A minibinder against Corynebacterium BioD

A helical methionine, surrounded by several binder side chains, sits at the centre of this site on the ATP-dependent dethiobiotin synthetase BioD from Corynebacterium. The binder is a 63-residue minibinder with three helices. All structures and binding effects described here come from computation, and none has been measured.

Target sequence: MPFLFVSGTGTGVGKTFSTAVLVRYLADQGHDVLPVKLVQTGELPGEGDIFNIERLTGIAGEEFARFKDPLAPNLAARREGVEPIQFDQIISWLRGFDDPDRIIVVEGAGGLLVRLGEDFTLADVASALNAPLVIVTSTGLGSLNAAELSVEAANRRGLTVLGVLGGSIPQNPDLATMLNLEEFERVTGVPFWGALPEGLSRVEGFVEKQSFPALDAFKKPPAR

Starting design: GPKTMKEKADEFQAAMRAVMDKHKGGFVSLATFREAFALLQQDNPGITPQELFDFAAREAAKQ

Folding the sequences together gives this model.
Amino acid sequence: MPFLFVSGTGTGVGKTFSTAVLVRYLADQGHDVLPVKLVQTGELPGEGDIFNIERLTGIAGEEFARFKDPLAPNLAARREGVEPIQFDQIISWLRGFDDPDRIIVVEGAGGLLVRLGEDFTLADVASALNAPLVIVTSTGLGSLNAAELSVEAANRRGLTVLGVLGGSIPQNPDLATMLNLEEFERVTGVPFWGALPEGLSRVEGFVEKQSFPALDAFKKPPAR
Amino acid sequence: GPKTMKEKADEFQAAMRAVMDKHKGGFVSLATFREAFALLQQDNPGITPQELFDFAAREAAKQ
């Protein structure tokens, strides 16, 4: 199973930096890792998540589609007057990267149920590939609800959630944020991997200190 | 005089910052919370996480 999806509880939760951390970790474990951004909206040419991931990890990735307006992907396509993304096109494109020795780390746009096209979501793409996912959550007030809803939506659709990861936690977290750290695993029913400190500018030093046991079993290079 | 819950909550926040600084470059996790709470307990024997939860709920209701 060569695909790992990274979804979020919403926009701006730290999904891109979290993706970079996971990509760098898997590459340091000896995997051939390909980062993928399915749809980028609202960024100038040469900018956006896939370029930020390359800057952070040193690993170039691929992007399926890009739209000018900072809107949901189906709406952005409509506003530009182009055909909406077709499910079979995105599936065929992703399958073109398939390789038994590769892990394809797919970053979605927005949350799990974002409409990538007129009649399908990120969840539908992950389901078609039988791909497990990581849910990146905000950490402040309201985040427990958002994380629980996201995991419930994934579970209802038969998707495997490997864990929940806090995408950013402030240097001086408030009381609600601190208390949420105790609650994420209980309310979601899946492992809480912890939260990334706000203000990290590099992933290499951070990744050396980490262990993601669920990913260690996900896919490993062949024994030498 | 006896410490208020606000003072204990402020101490917990300071303990969290100290533990986060001590382990900079690592995840902020349940283990981080537990280490900070243990520091709070040293100076406030008998305090429970539920008391912090109840205080946070009362403070949120004031706003």

That methionine is the target's Met178, and it meets the binder's Phe12, Gln13 and Met16 from helix 1 and Phe33 from helix 2. Further along helix 1, Arg17 and Met20 lie against the target loop from Gln171 to Pro173. The binder loop that follows sets Phe27 into a largely hydrophobic patch and hydrogen bonds the backbone of Val28 to that of target Ala195. Helix 3 covers the target's Leu175 and Leu179. Each trial is compared with the working design, meaning the best one so far.

1. With F12W+M20L+V28L, affinity for the target will probably fall sharply. In the starting design, Phe12 rests on target Met178, Met20 on target Gln171 and Pro173, and Val28 on target Ile169. The replacements are all hydrophobic, but they reshape three contact points at once. The variant cannot be placed reliably on the target, so its contacts are unknown, and no single change can take the blame.

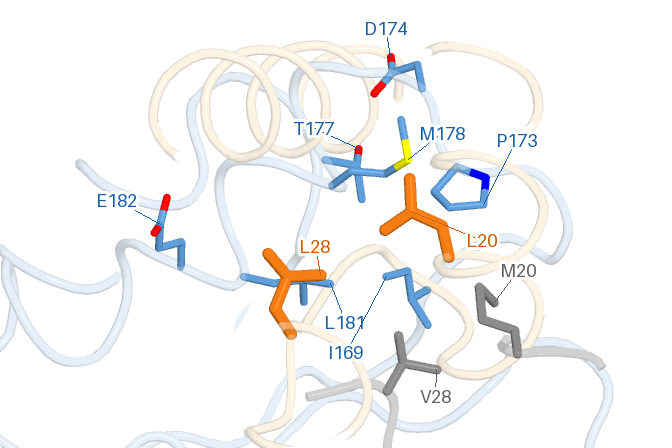
V28L and M20L, with the variant laid onto the earlier pose, old side chains in gray, new ones in orange, and target residues including Ile169, Pro173 and Met178 in blue. Dashes in these pictures mark polar contacts in a single prediction; the text follows the consensus of the predictions, so the two can differ.

2. With A9F, the binder likely ranks far below the working design. Ala9, on helix 1, only grazes target Leu175. A phenyl ring needs much more room than a methyl group and may crowd the interface here, although there is no dependable model of the complex in which to check that.

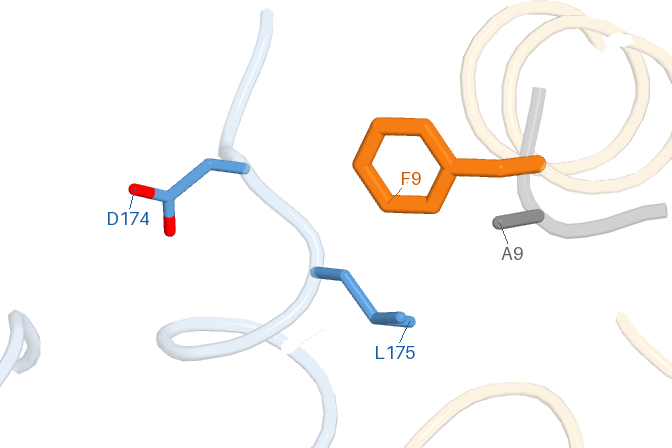
A9F beside target Asp174 and Leu175.

3. Judged against the working design, M20L alone is predicted to diminish binding. Met20 lies along target Gln171 and Pro173, and with leucine the binding geometry again becomes uncertain. A flexible, unbranched chain may follow this loop better than a branched one. The loss is smaller than in trial 1, suggesting that at least one of the other changes there carries its own cost.

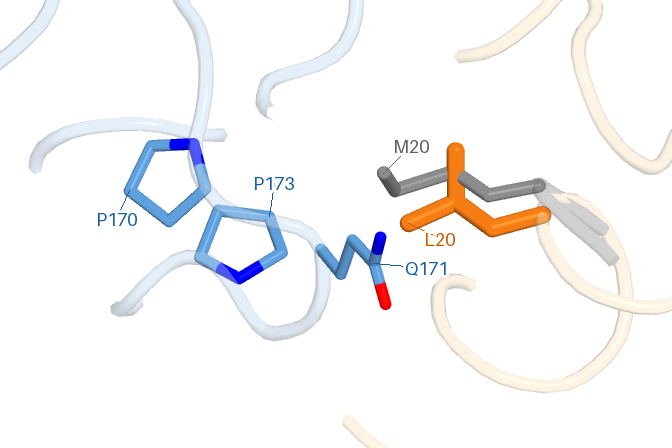
M20L next to target Pro170, Gln171 and Pro173.

4. Predicted affinity after F27L stands far above that of the working design. From the binder loop, Phe27 contacts the target's Leu165, Gly194, Ala195, Leu196, Phe206, Gln210 and Phe212. Leucine keeps only Gly194, Ala195, Leu196 and Phe212, so the extent of contact does not explain the gain. Perhaps the smaller aliphatic side chain lets the loop settle more comfortably while still covering hydrophobic surface. F27L is carried forward.

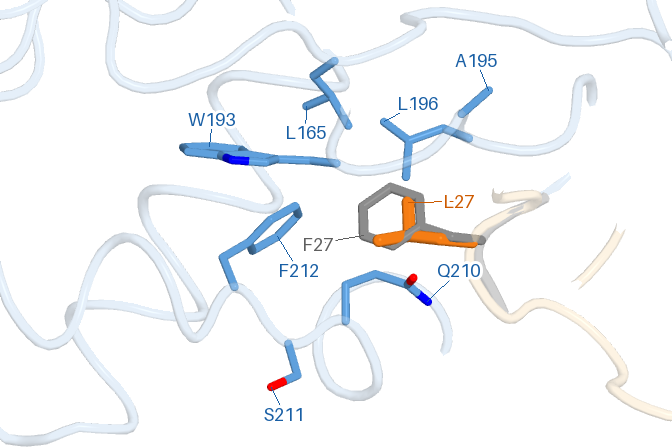
F27L among target residues including Leu165, Ala195, Leu196 and Phe212.

5. The F53K variant's computed affinity increases greatly. In the current working design, Phe53 on helix 3 does little more than brush target Leu179. Lysine lies against the target's Leu179 and Glu183 and forms salt bridges with Glu182 and Glu183. It probably suits this mixed surface because its methylene groups can cover the leucine while its amino group reaches the acids. F53K joins F27L in the working design.

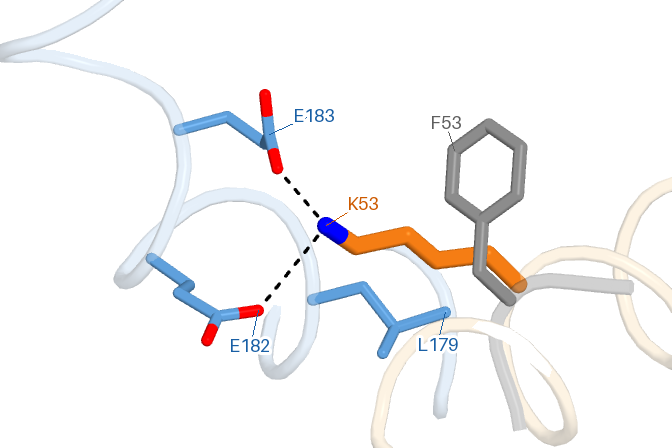
F53K with target Leu179, Glu182 and Glu183.

6. In the G26E variant, the binder's modelled hold on the target is essentially unchanged. Gly26, in the loop, makes only glancing contact with the target's Pro197, Phe206 and Gln210. Glutamate likewise skims Pro197 and Gln210 and finds no partner for its charge. Glycine stays in the working design.

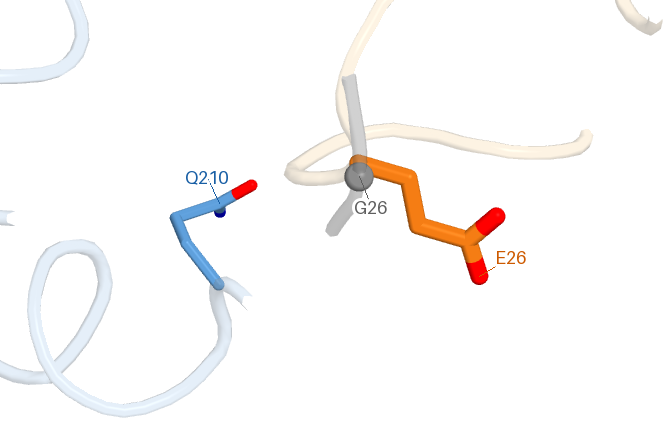
G26E near target Gln210.

7. With R17H+L27M+K53M, affinity is expected to drop steeply. His17 still touches target Asn172 but lacks the hydrogen bond that arginine makes to it. Met27 occupies much the same patch as leucine and adds a backbone hydrogen bond to target Gln210. Met53 keeps target Leu179 but gives up the salt bridges, and binder Phe33 also loses target Leu181. Removing the charge at position 53 is a plausible cause, but this trial cannot separate the three changes.

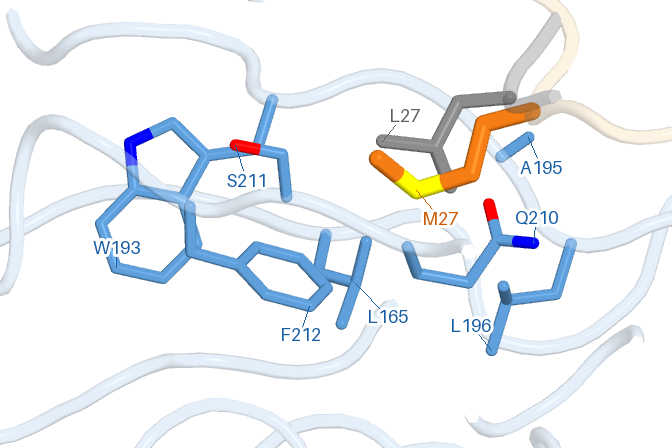
L27M with target residues including Ala195, Leu196, Gln210 and Phe212.

8. With F12Y, the binder likely ranks far below the working design. Tyrosine keeps the helix 1 contact with target Met178 and adds Leu175, while binder Gln13 gains target Asp174 and the Leu27 backbone bonds to target Gln210. Against that, binder Phe33 loses target Leu179, and Lys53 loses its salt bridge to Glu182 and its packing against Glu183. Accommodating the hydroxyl seems to shift the binder, trading valuable contacts for less useful ones.

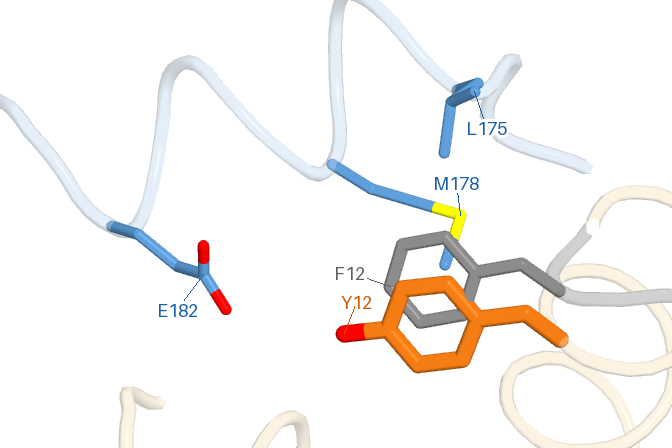
F12Y beside target Leu175, Met178 and Glu182.

9. Judged against the working design, M16F+D21E+E51D makes no appreciable difference to predicted binding. Phe16 retains methionine's contact with target Met178 and extends to Pro173 and Leu181, but binder Phe33 loses Leu181, so the effects may cancel. The acidic residues at binder positions 21 and 51, on helices 1 and 3, have no persistent target contact before or after. None of these changes is kept.

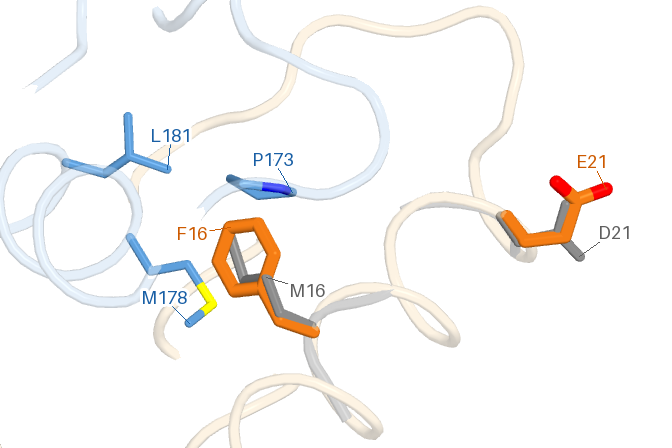
M16F and D21E, with target Pro173, Met178 and Leu181.

10. Modelled affinity after L27Y+L30I+F33Y stands far below that of the working design. Tyr27 leaves the target's Ala195 and Leu196 for Trp193, Phe206 and Gln210, keeping Gly194. On helix 2, Ile30 touches target Glu182 as leucine does, while Tyr33 hydrogen bonds to that glutamate but loses Leu181. Binder Lys53 also stops packing against target Glu183. A penalty for an aromatic ring at position 27 would agree with trial 4, though the helix 2 changes may contribute.

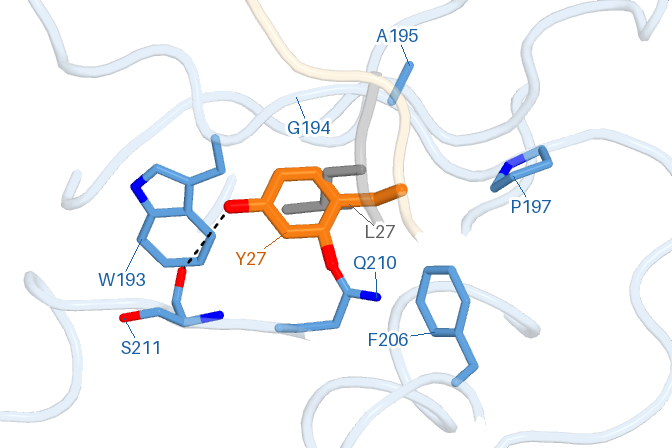
L27Y among target residues including Trp193, Gly194, Phe206 and Gln210.

11. The M20Q+F33A+P49L variant's predicted affinity decreases greatly. Phe33 spans the target's Met178, Leu179, Leu181 and Glu182, whereas alanine reaches only Leu181. Gln20 trades methionine's packing for a hydrogen bond to the backbone of target Gln171, and Leu49 on helix 3 touches target Glu182 as proline does. That glutamate now pairs with binder Arg34 in place of Lys53. Losing the central ring probably leaves a gap, but its effect is not isolated here.

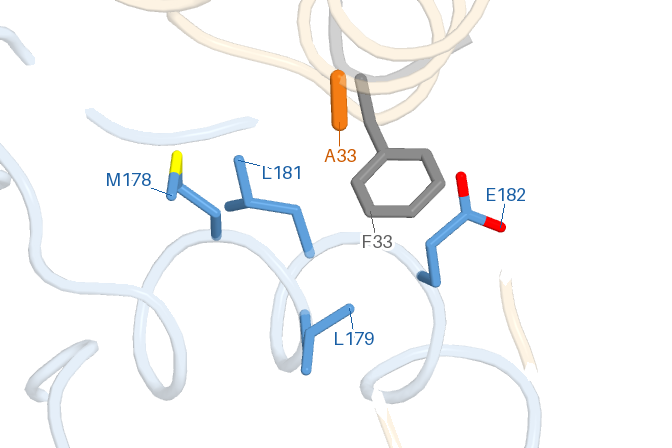
F33A opposite target Met178, Leu179, Leu181 and Glu182.

12. In the K53I variant, the binder's hold is computed to be weaker. Isoleucine preserves the contact with target Leu179 but cannot form salt bridges with Glu182 and Glu183, and a new contact between binder Val28 and target Pro197 does not make up the difference. With phenylalanine also ranking below lysine, the positive charge looks like the useful feature. Lys53 stays.

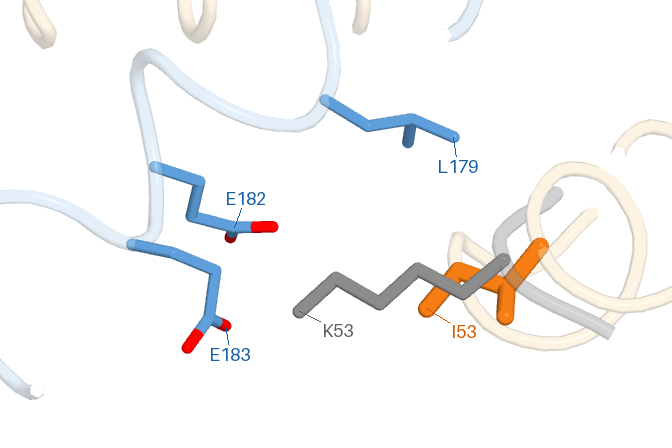
K53I with target Leu179, Glu182 and Glu183.

13. With R17M+G26E+P49V, affinity is predicted to increase. Met17 rests against target Asn172 without arginine's hydrogen bond, and binder Gln13 gains a bond to the backbone of that asparagine. Glu26 remains peripheral, Val49 only grazes target Leu179 and Glu182 where proline packs against the latter, and binder Leu27 loses target Ala195. The contacts offer no clear explanation. Since G26E alone is neutral in trial 6, the gain may come from the other changes or from the combination. All three are carried forward.

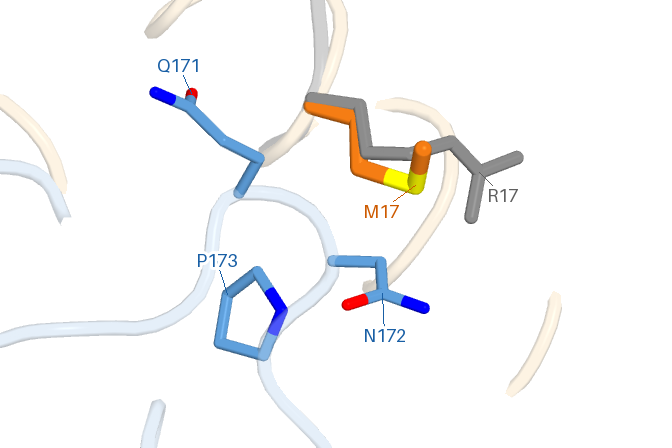
R17M beside target Gln171, Asn172 and Pro173.

14. With A18L, the binder likely ranks alongside the working design. Neither alanine nor leucine at this helix 1 position makes lasting contact with the target, so the extra hydrophobic bulk presumably adds nothing to the interface. Alanine is retained.

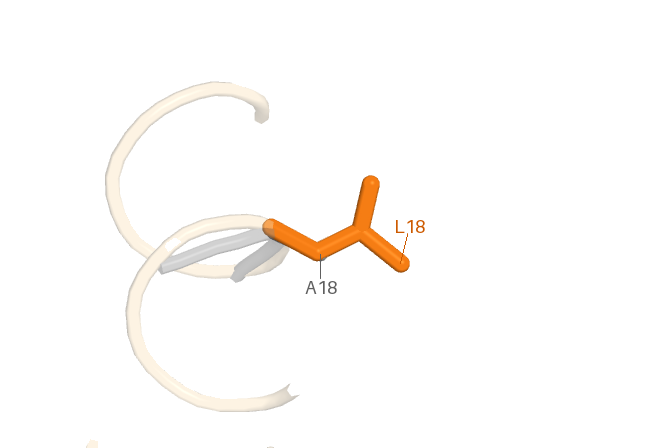
A18L, with no target residue near enough to be drawn.

15. Judged against the working design, A56S leaves expected binding about the same. Both side chains sit on helix 3 against target Leu175. Serine is apparently small enough to preserve the fit, and its hydroxyl gains no hydrogen bond to the target. The change is not adopted.

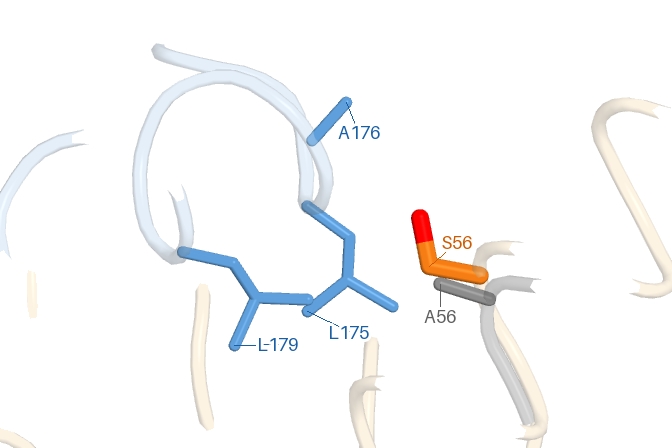
A56S near target Leu175, Ala176 and Leu179.

16. Computed affinity after K24P+E26S+E51Q stands about level with that of the working design. Binder positions 24, in the loop, and 51, on helix 3, have no stable target contact in either form, and Ser26 skims target Pro197 and Gln210 much as glutamate does. Binder Leu27 regains target Ala195 without evident benefit, and the working design is left as it is.

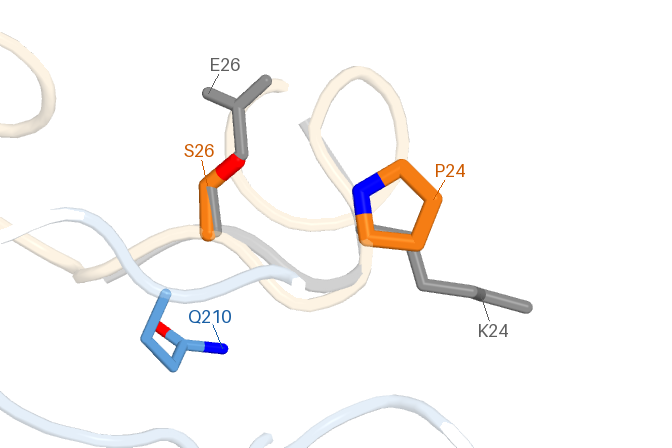
E26S and K24P near target Gln210.

The best design overall is the one from trial 13. It carries R17M+G26E+F27L+P49V+F53K relative to the start, is predicted to bind far better, and has a confidently modelled interface.

Final design: GPKTMKEKADEFQAAMMAVMDKHKGELVSLATFREAFALLQQDNPGITVQELKDFAAREAAKQ

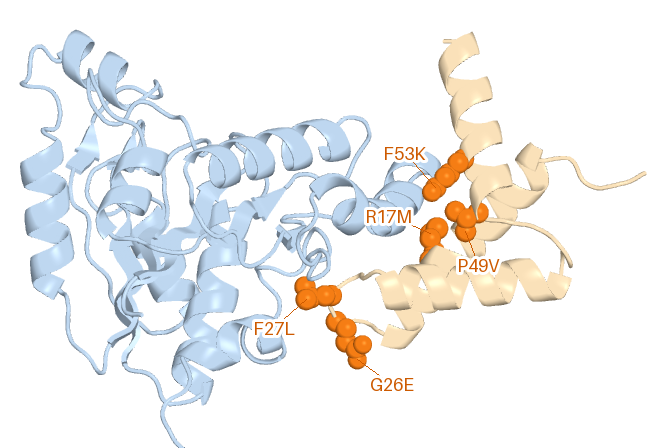
The final complex, with the target in pale blue, the binder in pale orange, and side chains that differ from the start as orange spheres.

The predictions favor a binder that surrounds target Met178 with hydrophobic side chains, using phenylalanine at positions 12 and 33 and methionine, or possibly phenylalanine, at 16. Along the target's Gln171 to Pro173 loop, the best design packs Met17 and Met20 and uses Gln13 to hydrogen bond to the backbone. Its Gly25 and Val28 backbones bond to target Gln210 and Ala195, while its Phe55 and small residue 56 cover target Leu175. The clearest preferences, each supported by a single change, are for leucine at binder position 27, against target Leu196 and Phe212, and for lysine at 53, facing target Glu182 and Glu183.

The same predictions argue against phenylalanine at binder position 9, tyrosine at 12, leucine at 20, an aromatic ring at 27 and a hydrophobic replacement for Lys53. Altering Phe33 also looks risky, though that evidence comes only from combined changes. Binder positions 18, 21, 24, 26 and 51 have little contact with the target and appear to tolerate the substitutions tried. Throughout, the models seem to reward matching shape and charge more than simply touching more of the target.